# Editing a minibinder against YjbR

The surface that this binder covered on YjbR, a protein from Actinomycetes, consisted mainly of beta strands rich in aromatic side chains, bordered by loops carrying serine and threonine. The 63-residue minibinder began with its second and third helices laid across that patch.

Target sequence: MAARGTSAQQGTSAQRSTSAQRKTSTQGGVSTQRGRKTRRTGVTGEEFFAIVGALPEVTRSEASTYSSFGVVGRKFGYHWPRTQTVGLKQTLSEQLALVAERPEVFEVQFTAGGFGWVVVDLAGIDHDELAELVFEAWRLTAPEDLVAAAPDPASGRG

Starting binder sequence: MDEEERLFMRRMRRLLPDLDPSIRRQLRKIFRKQRKDGNSAEDIFNVVVDRLESMDNFKFEFR

This is the structural model for those sequences.
Amino acid sequence: MAARGTSAQQGTSAQRSTSAQRKTSTQGGVSTQRGRKTRRTGVTGEEFFAIVGALPEVTRSEASTYSSFGVVGRKFGYHWPRTQTVGLKQTLSEQLALVAERPEVFEVQFTAGGFGWVVVDLAGIDHDELAELVFEAWRLTAPEDLVAAAPDPASGRG
Amino acid sequence: MDEEERLFMRRMRRLLPDLDPSIRRQLRKIFRKQRKDGNSAEDIFNVVVDRLESMDNFKFEFR
């Protein structure tokens, strides 16, 4: 489900203001510089499994065409080996922002109730960015107690 | 219209009879995309149901 769907009608999320403007104080606007290094983009399925497996209380389930990842009985992530893509829970405002900035990497697959399902092409994302998105998906899904007890991932103030 | 897609949408409407048209369009697009990617209809159904269950704003029938 690419960003070209007809799902432009989304509710205004109350949380849209929390992260878009405060993500970092030092790199302000330097995201356009991410491509200046030689080819280091791309994350393997095994690297994704390591990222998601490091989060507290994550369970992995296997199906014939995908793996799924949950926390305390609720799913937040999926991996499709045939396409090397990952699906992650995300707020509506953030998934729209991701797709608007890089439609070749991100696809809105589903939106409802202030949340959605963004699909990430592993070949087009760098490791630290994926780790941040995985942590956010987990954070949006995990019980508040577990989130409060968890240390940040190494790259962010979560 | 593919018969598998019709069956998928019928199953979804039986679980969630109050889905609005925007969500139904999204489900059809997910189904078509993932079938094109080689995912089985059963796996697509299970992923969609899991995802909707985790969002807390859907009330399922026939759980």

All structures and outcomes here were computed by a model that predicts protein structure, and none has been tested experimentally.

At the start, binder helix 2 ran past target F110, Q109 and W80, while helix 3 stretched from the target loop at S64 and T65, across Y66 and Y78, to W117 and F115. A script made each candidate by editing the parent sequence, meaning the best design up to that point.

1. The first candidate combined Q26Y and D43M. Binder Q26 had rested against target F110 and hydrogen bonded to the T111 backbone, while binder D43 had bonded to target S64 and T65 and touched Y66. The candidate was a poorer predicted binder than the parent sequence. It could not be placed reliably on the target, so its contacts were uncertain, and neither edit could be blamed alone.

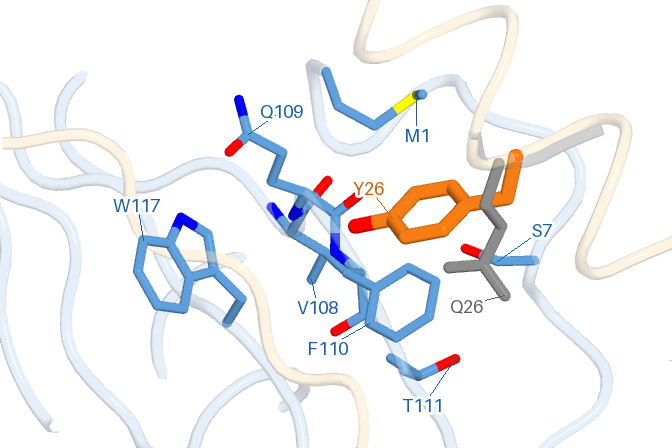
Q26Y overlaid on the earlier pose near target Q109, F110 and T111, with the old side chain gray, the new one orange and target residues blue. The close-ups each come from a single predicted structure, whose polar contacts are dashed; the text goes by what most predictions agree on, which may be fewer bonds.

2. D43E lengthened the helix 3 acid that bonded to target S64 and T65. It came out ahead in the prediction and was carried forward. The glutamate kept those bonds and added others, to the target S64 backbone and from its own backbone to Y66. The binder also shifted, its Q34 bonding to target W80 and its D50 to target Y78, though its L52 left target F110. The gain may have owed as much to this repositioning as to the longer reach.

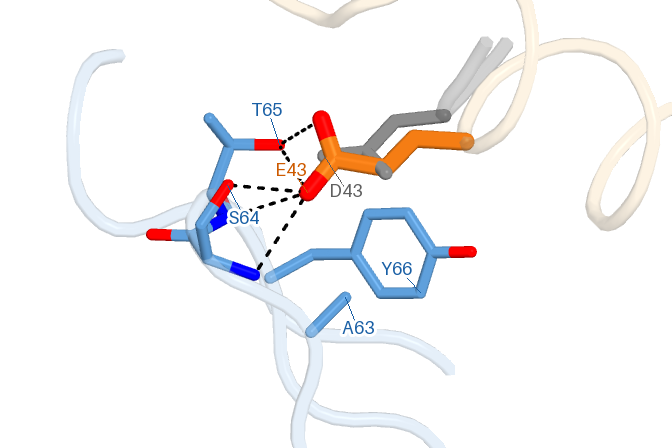
D43E beside target A63, S64, T65 and Y66.

3. R51Q replaced a helix 3 arginine that lay against target Y78, F110 and W117 and hydrogen bonded to Q109. This was a far better predicted binder, and it became the parent sequence. Glutamine kept the contacts with Y78, W117 and Q109. Binder L52 returned to target F110, binder I23 reached target A112, and binder S54 bonded to the target K75 backbone instead of W117. A smaller, neutral amide probably fitted the aromatic surroundings more easily while still giving Q109 a partner.

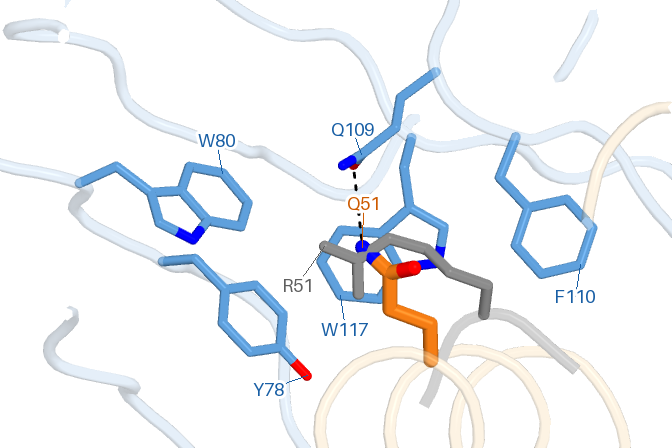
R51Q among target Y78, W80, Q109, F110 and W117.

4. V47K put lysine in place of a helix 3 valine seated on target Y66 and Y78. The candidate scored far below the parent sequence. Lysine reached on to target W80 and bonded to Q109, but binder Q34 lost W80 and binder E43 lost its bond to the target T65 backbone. Burying a long, charged chain among rings likely cost more than the new bond repaid.

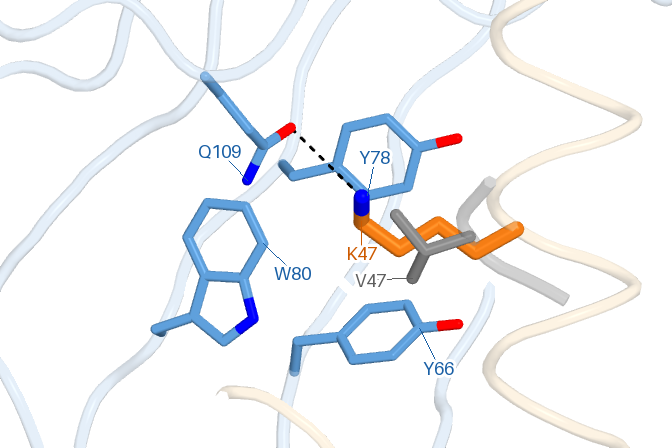
V47K with target Y66, Y78, W80 and Q109.

5. In helix 2, Q26L exchanged the glutamine that touched target F110 and bonded to the T111 backbone. The edit was predicted to be strongly deleterious. Leucine touched T111 but no longer F110, and its side chain could not hydrogen bond, which suggested that greasy bulk was a poor substitute for an amide here.

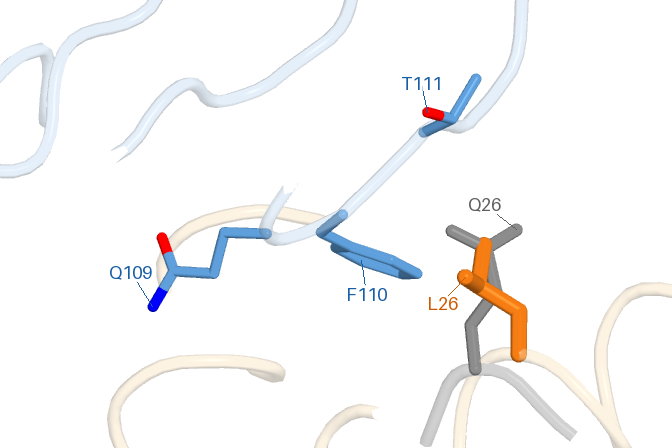
Q26L next to target Q109, F110 and T111.

6. Q26H offered a polar ring in place of the same glutamine, beside target F110 and T111. It came out far behind in the prediction. Histidine preserved the packing and the backbone bond, and even added a bond to the T111 side chain, so the contacts did not explain the result.

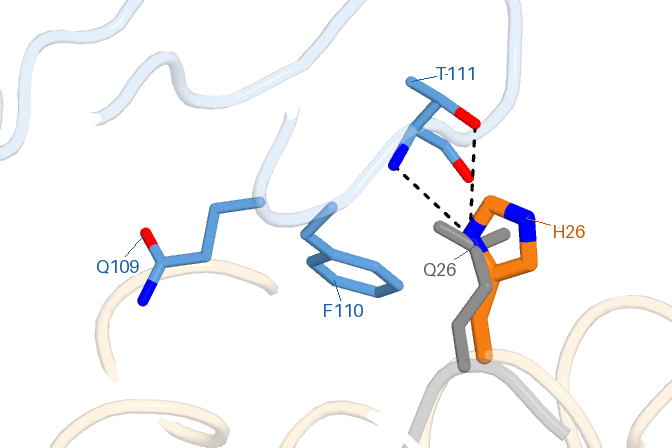
Q26H alongside target Q109, F110 and T111.

7. E43Y swapped the glutamate bonded to target S64 and T65 for tyrosine. The result was a much poorer predicted binder. Tyrosine found no lasting contact, and the binder adopted a different pose. A carboxylate can accept hydrogen bonds from neighbouring hydroxyl and backbone groups at once, a grip that the bulky ring presumably could not reproduce.

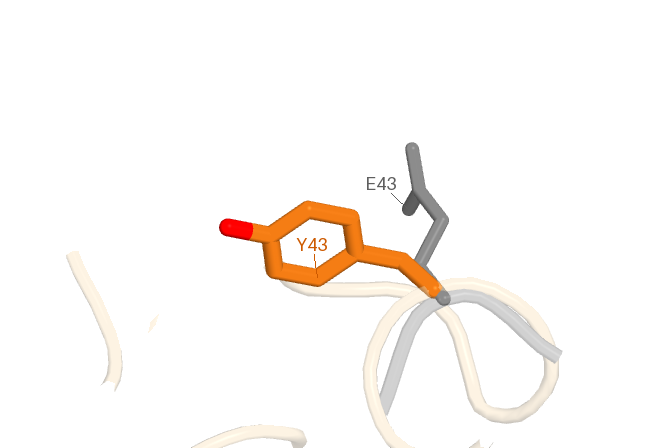
E43Y, with the old binder superimposed on the new pose.

8. I23Q and Q26F came together in helix 2, where I23 had leaned on target F110 and A112, and Q26 had met F110 and the T111 backbone. The pair scored far below the parent sequence. Binder Q23 made no persistent contact, and F26 kept target F110 without the hydrogen bond. Either loss could have mattered, and a new salt bridge from binder K33 to target E107 did not compensate.

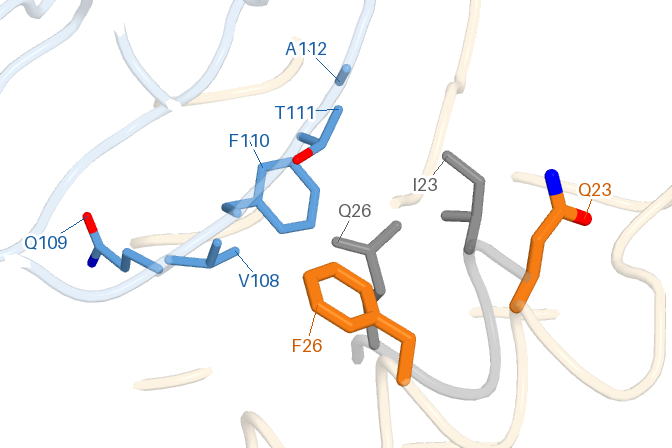
I23Q and Q26F near target F110, T111 and A112.

9. V47L and M55L placed leucines in helix 3. V47 had sat on target Y66 and Y78, and M55 among target F110, A112, F115, G116 and W117. Together the edits were predicted to be highly deleterious. Most packing survived, although binder L55 missed target A112 and binder E43 lost target Y66. The larger residue at 47 may have crowded its neighbours, but the effects could not be separated.

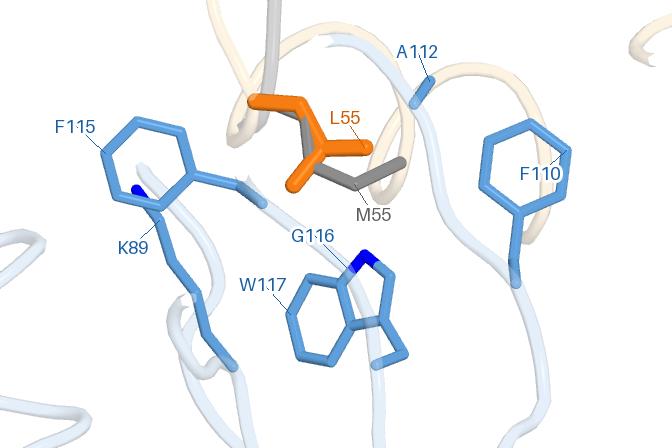
M55L among target F110, A112, F115 and W117.

10. D50F introduced a ring where a helix 3 aspartate had lain against target K75. In the prediction, this candidate came out far behind. Phenylalanine spread over target Y66, S68, K75, Y78 and W117, yet binder N39 and E43 lost bonds to the target loop at S64 and T65, and binder Q34 left target W80. The extra packing apparently came at the expense of contacts elsewhere.

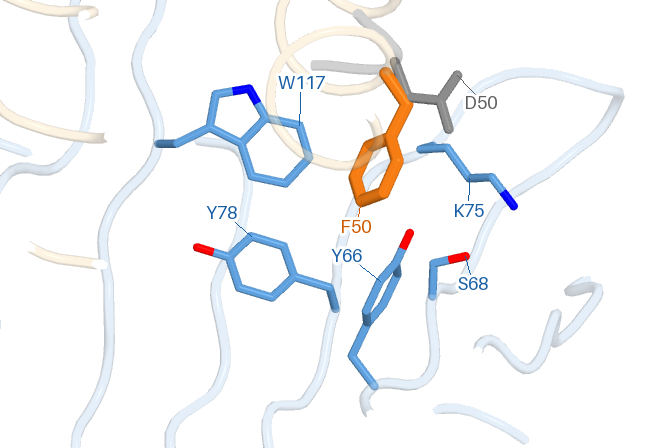
D50F with target Y66, S68, K75, Y78 and W117.

11. F62N altered the binder's tail, where phenylalanine had no regular contact with the target. The edit was predicted to be neutral and was not kept. Asparagine likewise found no partner, consistent with a position outside the interface.

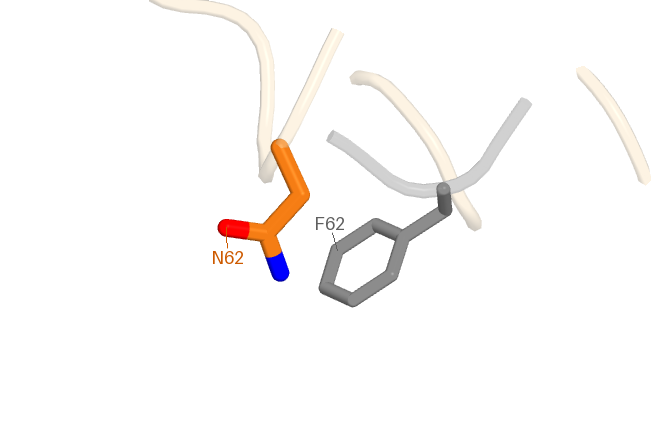
F62N, with the old binder overlaid on the new pose.

12. V47Y enlarged the valine on target Y66 and Y78 to a tyrosine. This candidate scored far below the parent sequence. Like lysine, tyrosine extended to target W80 and bonded to Q109, while binder Q34 lost W80. Binder E43 also lost target Y66. A large residue here seemed to displace other binder side chains from their partners.

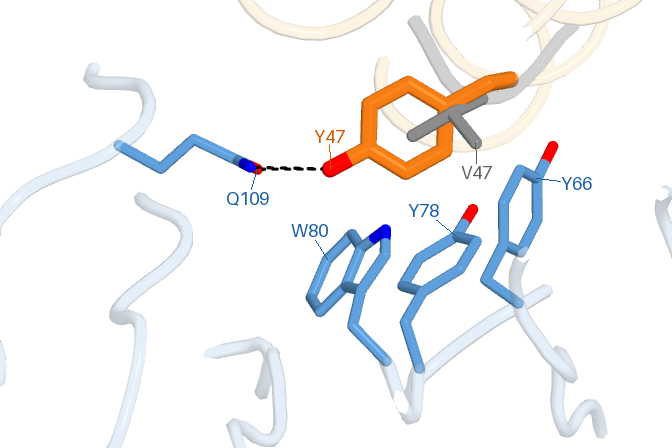
V47Y beside target Y66, Y78, W80 and Q109.

13. Q51I replaced the glutamine that touched target Y78 and W117 and bonded to Q109. A much poorer predicted binder resulted. Isoleucine kept the aromatic contacts and added target F110, but the Q109 bond vanished, as did bonds from binder E43 and S54 to the target backbone. Despite its aromatic walls, this site appeared to favor a polar tip.

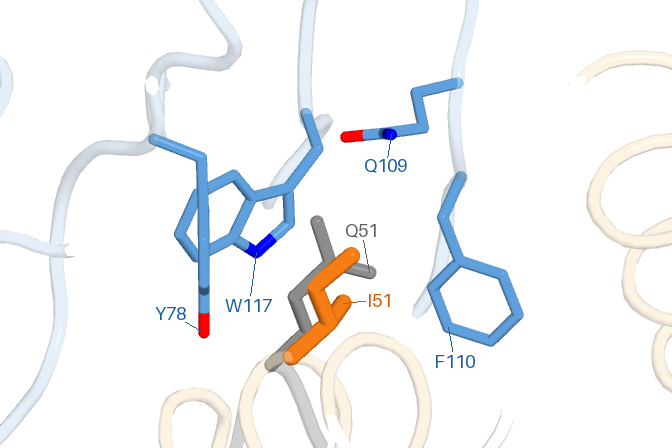
Q51I among target Y78, Q109, F110 and W117.

14. Q26T shortened the helix 2 residue that met target F110 and the T111 backbone. The edit was predicted to be deleterious. Threonine still touched F110 but made no backbone bond, probably for lack of reach, and binder I23 slipped off target A112.

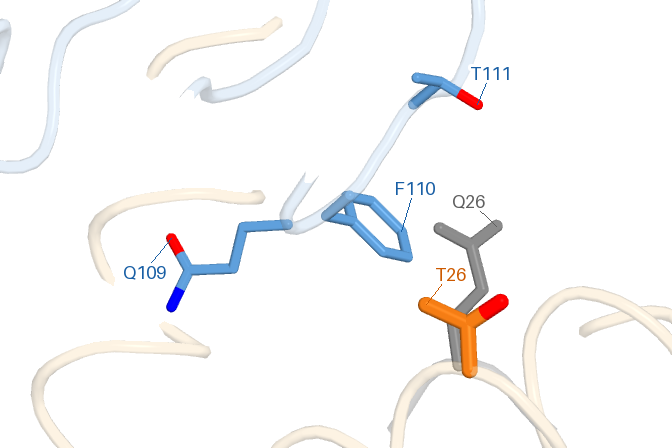
Q26T near target Q109, F110 and T111.

15. I23V and D37S trimmed opposite ends of helix 2, where I23 had touched target F110 and A112, and D37 had touched target T83. The candidate came out behind in the prediction. Valine kept only F110, serine just grazed target R82 and T83, and binder M55 lost target A112. Thinner packing at either end might have been responsible.

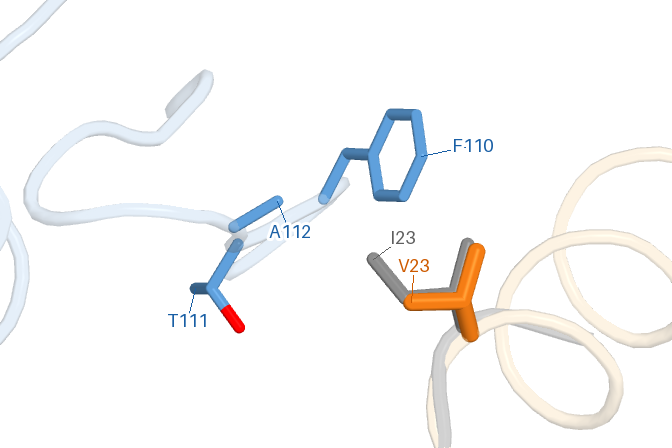
I23V next to target F110, T111 and A112.

16. E43D restored the original acid in place of the glutamate bonded to target S64 and T65. It scored about level with the parent sequence, which retained E43. Aspartate held the loop except for the S64 backbone, and binder N39 gained packing against target T65. With binder Q51 present, either acid seemed adequate, so glutamate's earlier advantage may have depended on context.

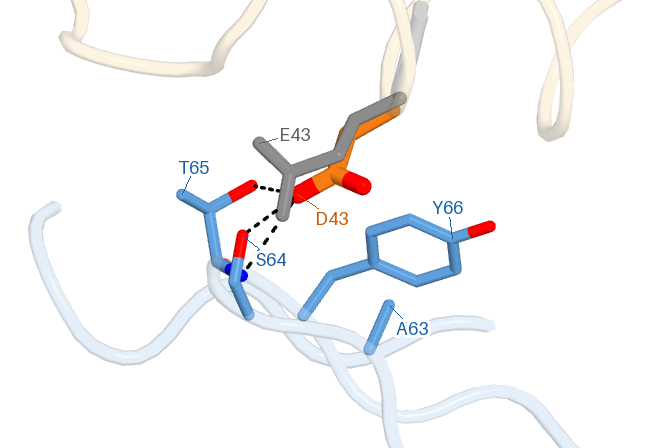
E43D beside target A63, S64, T65 and Y66.

17. I23T and M55I changed residues that both touched target F110 and A112, with M55 also reaching F115, G116 and W117. The combination was predicted to be neutral and was not carried forward. Threonine had no stable contact, and isoleucine touched only target A112 and G113. Binder V48 newly met target F110 and may have compensated, though the contacts did not fully explain this tolerance.

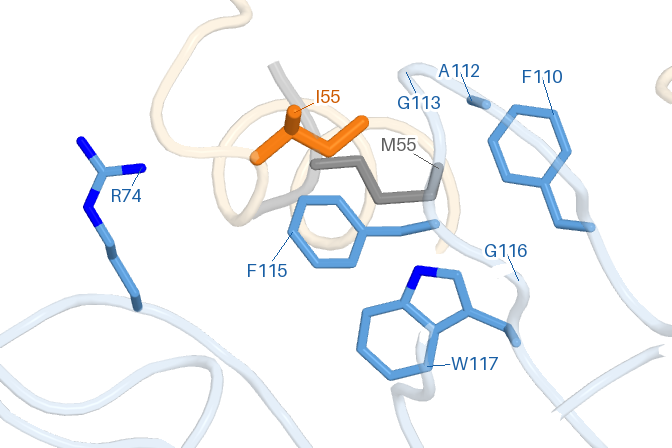
M55I with target F110, A112, G113, F115 and W117.

18. V47P put proline into helix 3 at the valine resting on target Y66 and Y78. The candidate was a far poorer predicted binder. Proline touched both rings and its backbone bonded to Y78, but binder E43 lost its bonds to the target backbone at S64 and T65. Proline lacks the amide hydrogen that a helix uses, and may have distorted this stretch.

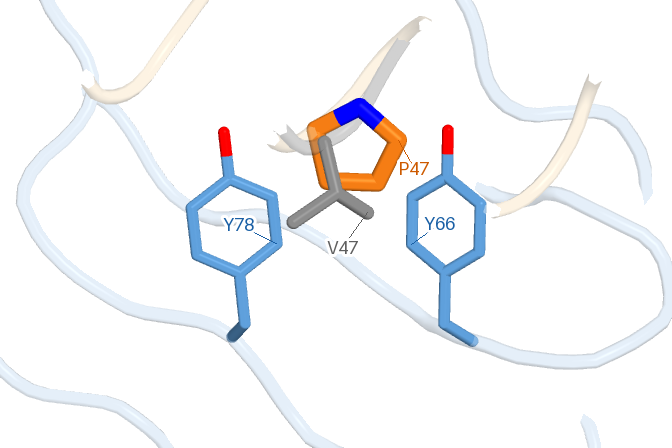
V47P near target Y66 and Y78, with the old binder laid over the new pose.

19. K29R in helix 2 and N57L in the loop after helix 3 changed residues that had no consistent contact with the target. The candidate scored above the parent sequence, and both edits were kept. Arginine hydrogen bonded to the target Q109 backbone, and leucine settled against target A112 and G113. Either or both may have helped by extending the interface at its rim.

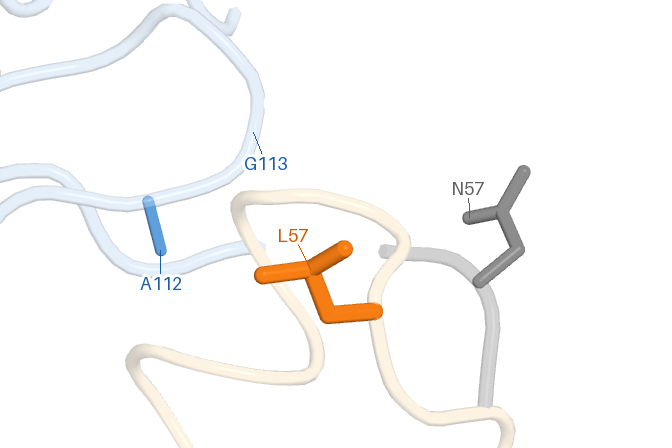
N57L beside target A112 and G113, with the old binder superimposed on the new pose.

The best design overall carried K29R, D43E, R51Q and N57L. It was a far better predicted binder than the starting design, and its interface was modelled with confidence.

Final binder sequence: MDEEERLFMRRMRRLLPDLDPSIRRQLRRIFRKQRKDGNSAEEIFNVVVDQLESMDLFKFEFR

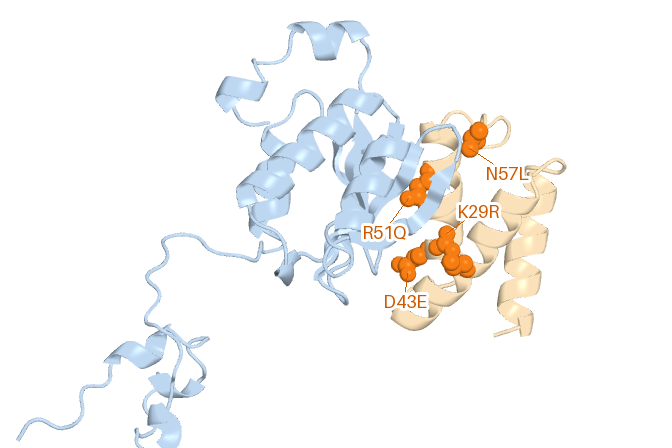
The final complex, with the target pale blue, the binder pale orange and the side chains that differ from the start as orange spheres.

Against this target, the predictions favored a helix 3 with an acid at binder position 43 to hold the target's S64 and T65, a compact valine at 47 on target Y66 and Y78, and a glutamine at 51 that packed among the rings while bonding to target Q109. On helix 2, they favored glutamine at 26, against target F110 and the T111 backbone; no replacement tried there matched it.

Hydrophobic binder residues at 23, 27, 30, 52 and 55 surrounded target F110, although 23 and 55 tolerated one joint change. Binder S54 bonded to target K75 and K89, and binder D56 paired with target R74, but neither was tested by editing. At the rim, arginine at 29 and leucine at 57 were favored as a pair.

The predictions argued against large residues or proline at 47, aromatic rings at 43 or 50, and arginine or isoleucine at 51. Added contacts in the centre often displaced existing ones, so the favored binder kept its central side chains modest in size, preserved its hydrogen bonds and gained ground at the edges.